The target was a tRNA-specific adenosine deaminase from Actinomycetota, or possibly one domain of it. The site was a largely hydrophobic patch of strands and loops beside the N-terminus, bordered by acidic side chains.

Target sequence: MLDVAVAEARAGLAEGGIPIGAALFSVDGTLLGRGHNRRVQDDDPSMHAETAAFRNAGRQRDYRKTIMVTTLSPCWYCSGLVRQFTIGAVLIGEARTFHGGHDWLAEHGVEVTVLDDERCVGLMTDFIAARPELWNEDIGEPS

Starting nanobody: QVQLVESGGGLVQPGRSLRLSCAASGYDGIILLMAWYRQAPGKQRELVASILIFGETNYADSVKGRFTISRDNGKNTVYLQMNSLKPEDTAVYYCNVNNRNYWGQGTQVTVSS

The predicted pose of the binder on its target:
Amino acid sequence: MLDVAVAEARAGLAEGGIPIGAALFSVDGTLLGRGHNRRVQDDDPSMHAETAAFRNAGRQRDYRKTIMVTTLSPCWYCSGLVRQFTIGAVLIGEARTFHGGHDWLAEHGVEVTVLDDERCVGLMTDFIAARPELWNEDIGEPS
Amino acid sequence: QVQLVESGGGLVQPGRSLRLSCAASGYDGIILLMAWYRQAPGKQRELVASILIFGETNYADSVKGRFTISRDNGKNTVYLQMNSLKPEDTAVYYCNVNNRNYWGQGTQVTVSS
């Protein structure tokens, strides 16, 4: 699961974007969709990794038995996406470099697990150090 | 009400094996992560091994190659096969689900000559 999201994060970085990746799985292990942050690649700040993975999964009839895997804690609207469609669980690579909406998700019946994965932390730590203004734009803190 | 019931501990000689089991009941939701922790007297609880819903595993360096974690998703049960046991493996072993701060009574493992 997380390896797919990490591969997306690395692909995004290689394209010059923010190294955040995600994937949507059914609980039976089927990969439904995968994607990465496309702020830079598509000039689209609304296309976060989670929204890209959700979109690439295509139309599903029911998300209750699905798992959103992401390298970084989901932001506020990606957390809203998870809640709106009753995605049953979120597996998060790390929440150290950014703490988004996953506490709110847990309070509202979404199963949330944070792994504190060293690859995910390292990718974001290195990116923020190298490209702080790009990261700040994506979290609404431009300077 | 979530219940975690650990079993399979005991007193064994060094070099022997034990297999721990933990059944989770009353859990309403997807169990993404199951794990074994251990706590020796006077020490902090430490992660021993974890397993994700699709079988991805992680092990503490001190147990790699000797312990094997597995799970049965149909029974919401996690197992720990402990081979080549050493006196330093002596502890109370606890299972955990989804990194929640909820713990059972644990099962004692004692490795002594």

Numbering runs sequentially along each chain, without an antibody scheme. Nothing was measured: the structures were computed, and each mutation's effect was inferred from how the predicted interface was rated.

## Mutant 1: G29Y and L32G

In the binder's CDR1, Gly29 had no stable contact, while Leu32 lay against the target's Ile67, Ala89 and Leu91. Predicted affinity fell sharply, and no reliable bound structure emerged. Glycine probably left that hydrophobic patch uncovered, though the tyrosine may also have hurt.

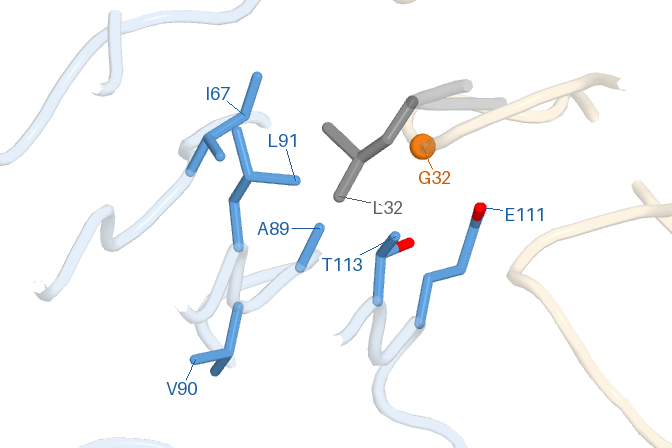
L32G near the target's Ile67, Ala89 and Leu91, with the old side chain gray, the new one orange and target residues blue. In every panel, a dashed line is a polar contact in that particular model; the text follows the consensus of the predictions, so the two can differ.

## Mutant 2: Y27K and I30V

The binder's Tyr27 leaned on and hydrogen-bonded to the target's Glu111, and Ile30 touched the target's Val27, Gly88 and Ala89. Predicted affinity was essentially unchanged, so the starting design stayed. Lys27 found no lasting partner, and Val30 shifted to Glu111. The tyrosine's bond seemed dispensable here, unless other changes compensated.

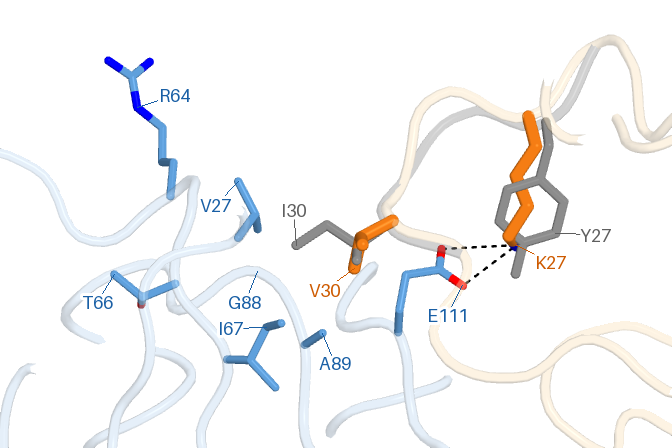
Y27K and I30V with the target's Val27, Gly88, Ala89 and Glu111.

## Mutant 3: G29R and I30M

These mutations replaced the binder's uninvolved Gly29 and its Ile30, which rested on the target's Val27, Gly88 and Ala89. Predicted affinity rose markedly, making this the best design so far.

Arg29 hydrogen-bonded to the backbone of the target's Ala106 and Val110 and lay along Gly109 and Glu111. Met30 kept the isoleucine's contacts and added Ile67. Arginine suits backbone carbonyls near an acidic residue, and flexible methionine can follow an uneven hydrophobic surface, so either or both could have helped.

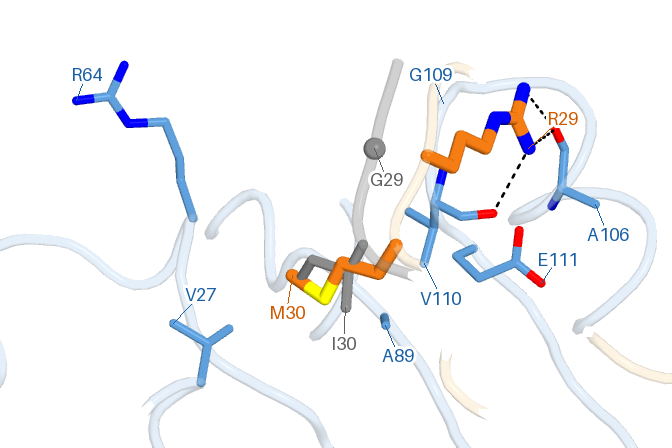
G29R and I30M with the target's Val27, Ala89, Ala106, Val110 and Glu111.

## Mutant 4: Y27L and L33Y

In CDR1, Tyr27 bonded to the target's Glu111, and Leu33 touched Thr113 and Leu115. The pair gave much lower predicted affinity. Leu27 made no stable contact, Tyr33 merely kept the leucine's partners, and the binder's Arg29 lost both backbone bonds. The loop may have shifted, through either the lost ring or the added bulk.

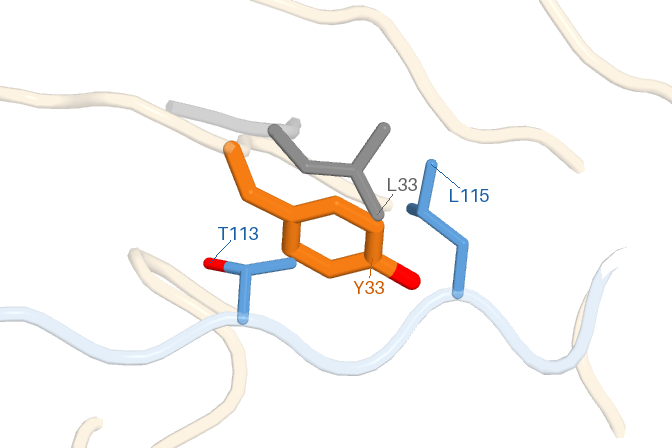
L33Y beside the target's Thr113 and Leu115.

## Mutant 5: L52K and F54W

In CDR2, Leu52 touched the target's Leu91, while Phe54 nestled among Met1, Phe25, Val27, Asp28, Gly29 and Ile67. Predicted affinity fell. Lys52 had no consistent partner, and Trp54 retained only Met1 and Ile67. A charge probably suited this hydrophobic surface poorly, and tryptophan may have been too large for the phenylalanine's niche.

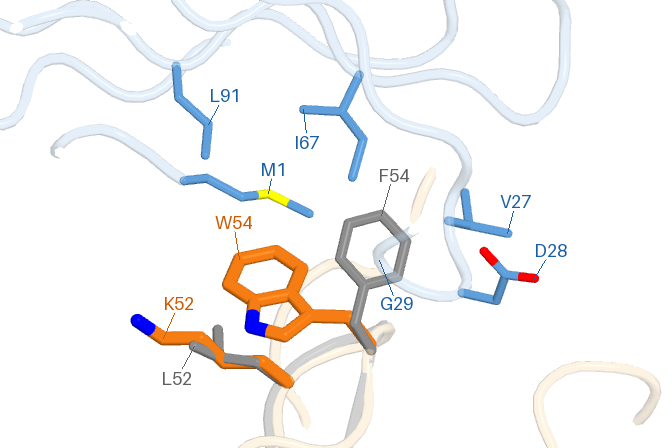
L52K and F54W near the target's Met1, Ile67 and Leu91, with the old binder laid onto the new pose.

## Mutant 6: Y27L and I53F

The binder's Tyr27, partner of the target's Glu111, was changed along with Ile53, which touched the target's Met1. Predicted affinity was far lower, and the nanobody could not be placed with confidence. A rigid ring might have crowded the neighboring Phe54, but there were no contacts to test that idea against.

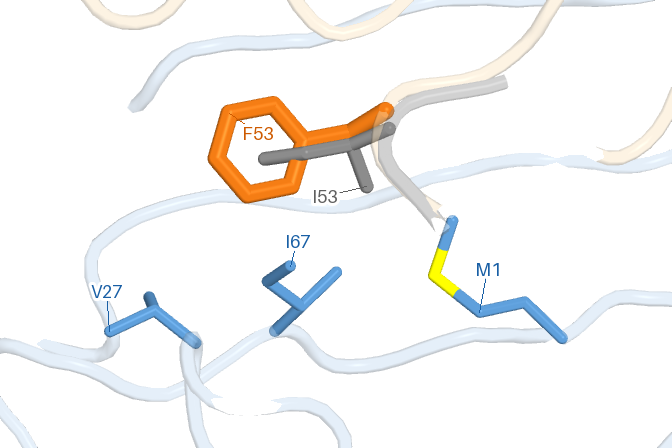
I53F near the target's Met1, Val27 and Ile67.

## Mutant 7: N98Q and R100I

In CDR3, Asn98 hydrogen-bonded to the target's Glu111 and Thr113, and Arg100 formed a salt bridge with Glu111. A steep fall in predicted affinity followed, with no dependable pose. Isoleucine cannot pair with a carboxylate, and the longer glutamine may have misplaced its amide.

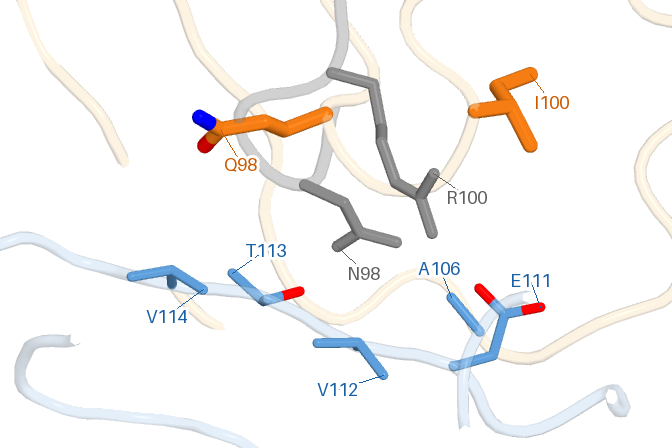
N98Q and R100I with the target's Glu111 and Thr113.

## Mutant 8: L32I and F54Y

The binder's Leu32 by now spanned the target's Ile67, Ala89, Leu91, Glu111 and Thr113, and Phe54 occupied its niche by Met1 and Phe25. Although both swaps were conservative, predicted affinity fell a long way.

Ile32 reached only Leu91. Tyr54 gained hydrogen bonds to the backbone of the target's Val27, Asp28 and Gly29 but left Phe25 and Ile67, and the binder's Arg29 lost its backbone bonds. The new polar contacts apparently could not repay these losses.

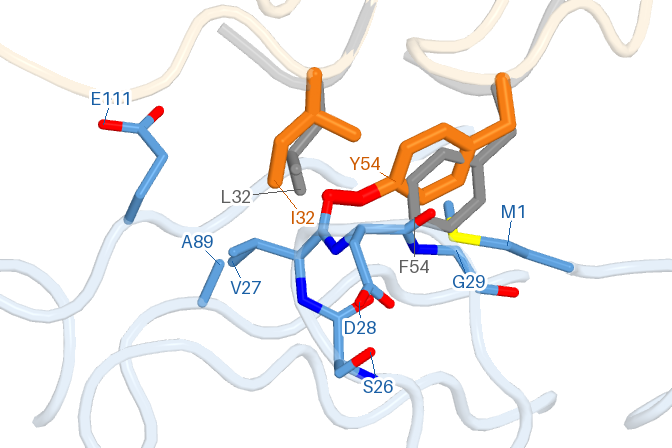
L32I and F54Y with the target's Met1, Val27, Asp28, Gly29 and Ala89.

## Mutant 9: I53M and N58K

In CDR2, Ile53 touched the target's Met1, and Asn58 had no regular partner. Predicted affinity was higher, and both mutations joined the best design so far.

Met53 only grazed the target's Met1, Val27 and Ile67, and Lys58 made no stable contact. The binder's Glu56 gained bonds to the backbone of the target's Leu2 and Asp3, while Arg29 and Asn98 each lost a bond. CDR2 may have settled better against the N-terminus, but the contacts gave no clear explanation.

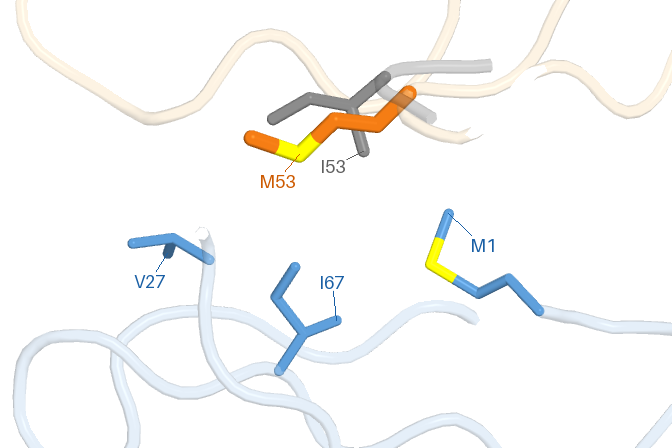
I53M near the target's Met1, Val27 and Ile67.

## Mutant 10: Y27L and N98K

The binder's Tyr27 and Asn98 both hydrogen-bonded to the target's Glu111. Replacing them left predicted affinity much lower. Leu27 was disengaged, and Lys98 only brushed the target's Val114 and Leu115. Despite its charge, lysine did not pair with Glu111, perhaps because it was too long for this position.

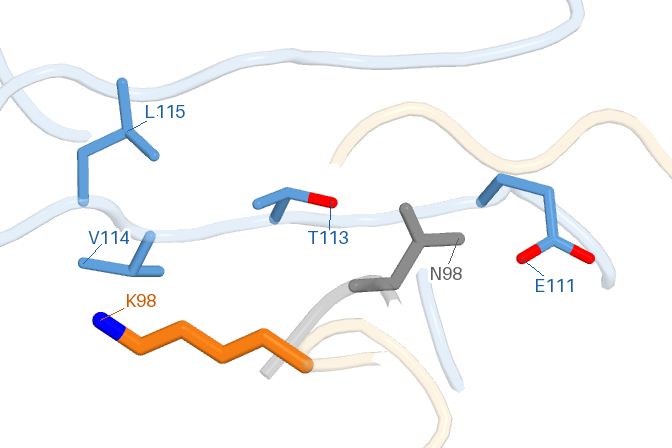
N98K with the target's Glu111, Val114 and Leu115.

## Mutant 11: L33V and R100K

The binder's Leu33 lay against the target's Thr113 and Leu115, and Arg100 was salt-bridged to Glu111. Predicted affinity rose, and this became the best design so far. Val33 kept only Leu115, while Lys100 preserved the salt bridge and added a hydrogen bond to the backbone of the target's Val112. That bond was a plausible cause, though the smaller valine may also have fitted better.

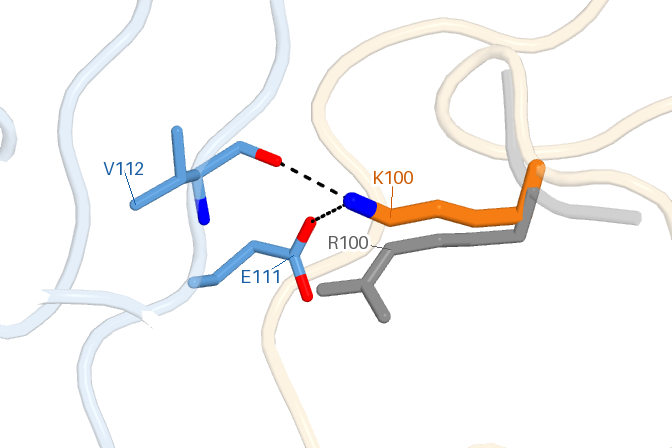
R100K with the target's Glu111 and Val112.

## Mutant 12: F54W and N98D

The binder's Phe54 sat between the target's Met1, Phe25 and Ile67, and Asn98 bonded to Glu111. Predicted affinity fell heavily, and no convincing complex formed. Aspartate would put a negative charge beside the glutamate, probably compounding any poor fit of the tryptophan.

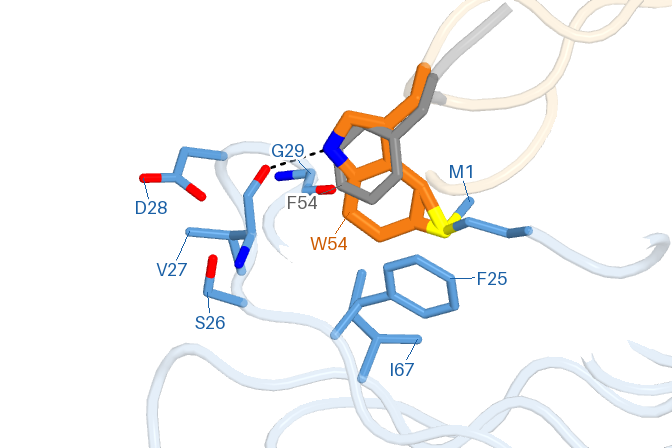
F54W among the target's Met1, Phe25, Val27 and Ile67.

## Mutant 13: F54L and K58E

The binder's Phe54 still filled its niche, and Lys58 had by now formed a salt bridge with the target's Glu118. This mutant had lower predicted affinity. Leu54 kept the target's Met1, Phe25 and Gly29 but lost Val27, Asp28 and Ile67, and Glu58 had no partner. Both thinner packing and the reversed charge could have contributed.

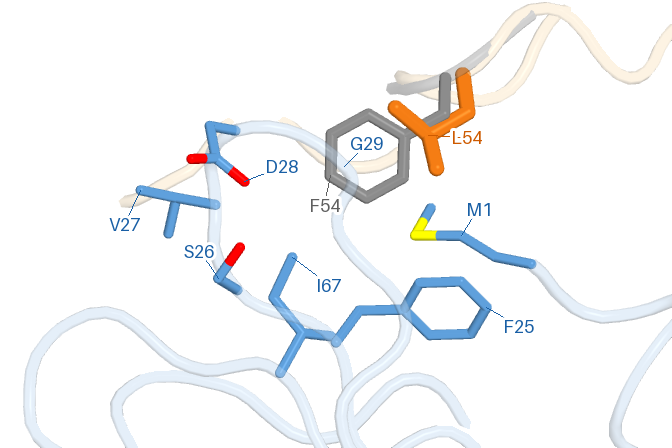
F54L among the target's Met1, Phe25, Gly29 and Ile67.

## Mutant 14: Y27L and F54V

These mutations removed two binder rings, Tyr27 at the target's Glu111 and Phe54 in the niche by Phe25. Predicted affinity fell. Leu27 again lacked a partner, and Val54 reached only the target's Met1 and Gly29. The binder's Met53 moved closer to the target's Met1, Val27 and Ile67, perhaps partly making up for the missing ring.

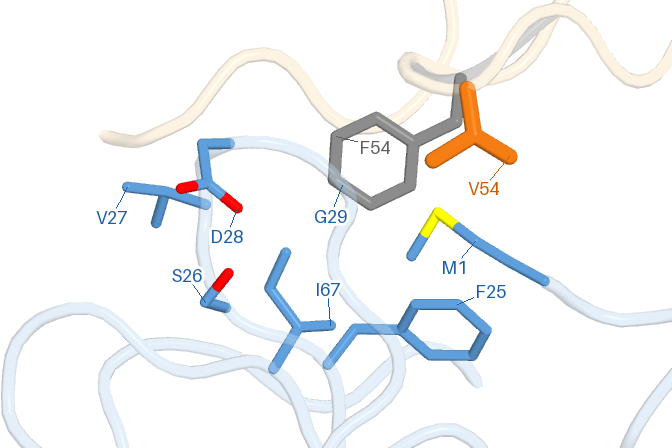
F54V among the target's Met1, Phe25, Gly29 and Ile67.

## Mutant 15: Y27T and L32F

The binder's Tyr27 bonded to the target's Glu111, and Leu32 covered Ile67, Ala89, Leu91 and Glu111. Predicted affinity was far lower, with no trustworthy pose. Threonine was probably too short to replace the tyrosine, and phenylalanine may have been too bulky for the leucine's place.

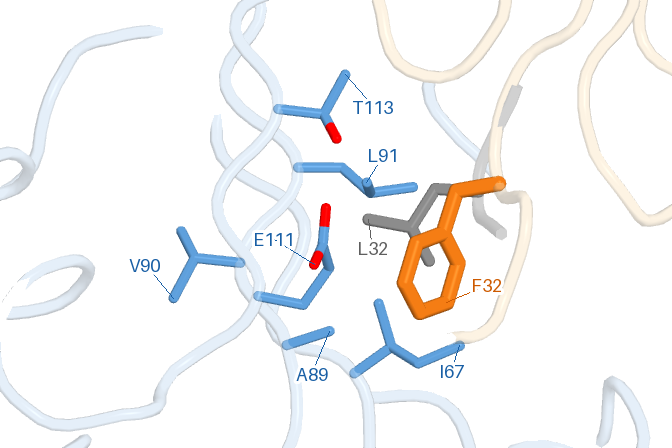
L32F near the target's Ile67, Ala89, Leu91 and Glu111.

## The final design

Mutant 11 was the best overall, carrying G29R, I30M, L33V, I53M, N58K and R100K. Its predicted affinity was much higher than the starting design's, and its interface was modelled with confidence.

Final sequence: QVQLVESGGGLVQPGRSLRLSCAASGYDRMILVMAWYRQAPGKQRELVASILMFGETKYADSVKGRFTISRDNGKNTVYLQMNSLKPEDTAVYYCNVNNKNYWGQGTQVTVSS

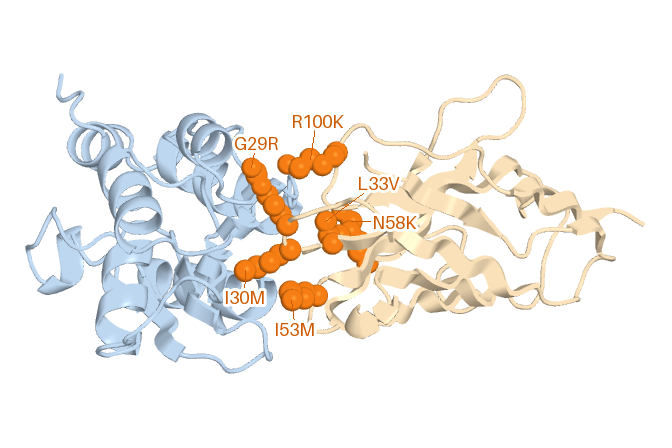
The final complex, with the target pale blue, the binder pale orange and side chains that differ from the start as orange spheres.

## What this target wants

Mutations always came in pairs, so preferences at single positions remain inferences. The predictions favored a hydrophobic core of binder Met30, Leu32 and Phe54, all meeting the target's Ile67, with Val33 and Leu52 against its Leu115. Shape seemed to matter, since every mutant that replaced Leu32 or Phe54 had lower predicted affinity, whether the substitute was larger, smaller or similar.

Around the target's Glu111, the predictions favored hydrogen-bond donors and positive charges: binder Tyr27, Arg29, Asn98 and Lys100. The case for Tyr27 was less firm, as one mutant lost it without penalty. At the edge, binder Lys58 paired with the target's Glu118, and Glu56 bonded to the N-terminal backbone.

The predictions argued against acidic residues facing either of those target glutamates, a charge at binder position 52, large rings at 33 or 53, and trading hydrophobic packing for extra hydrogen bonds.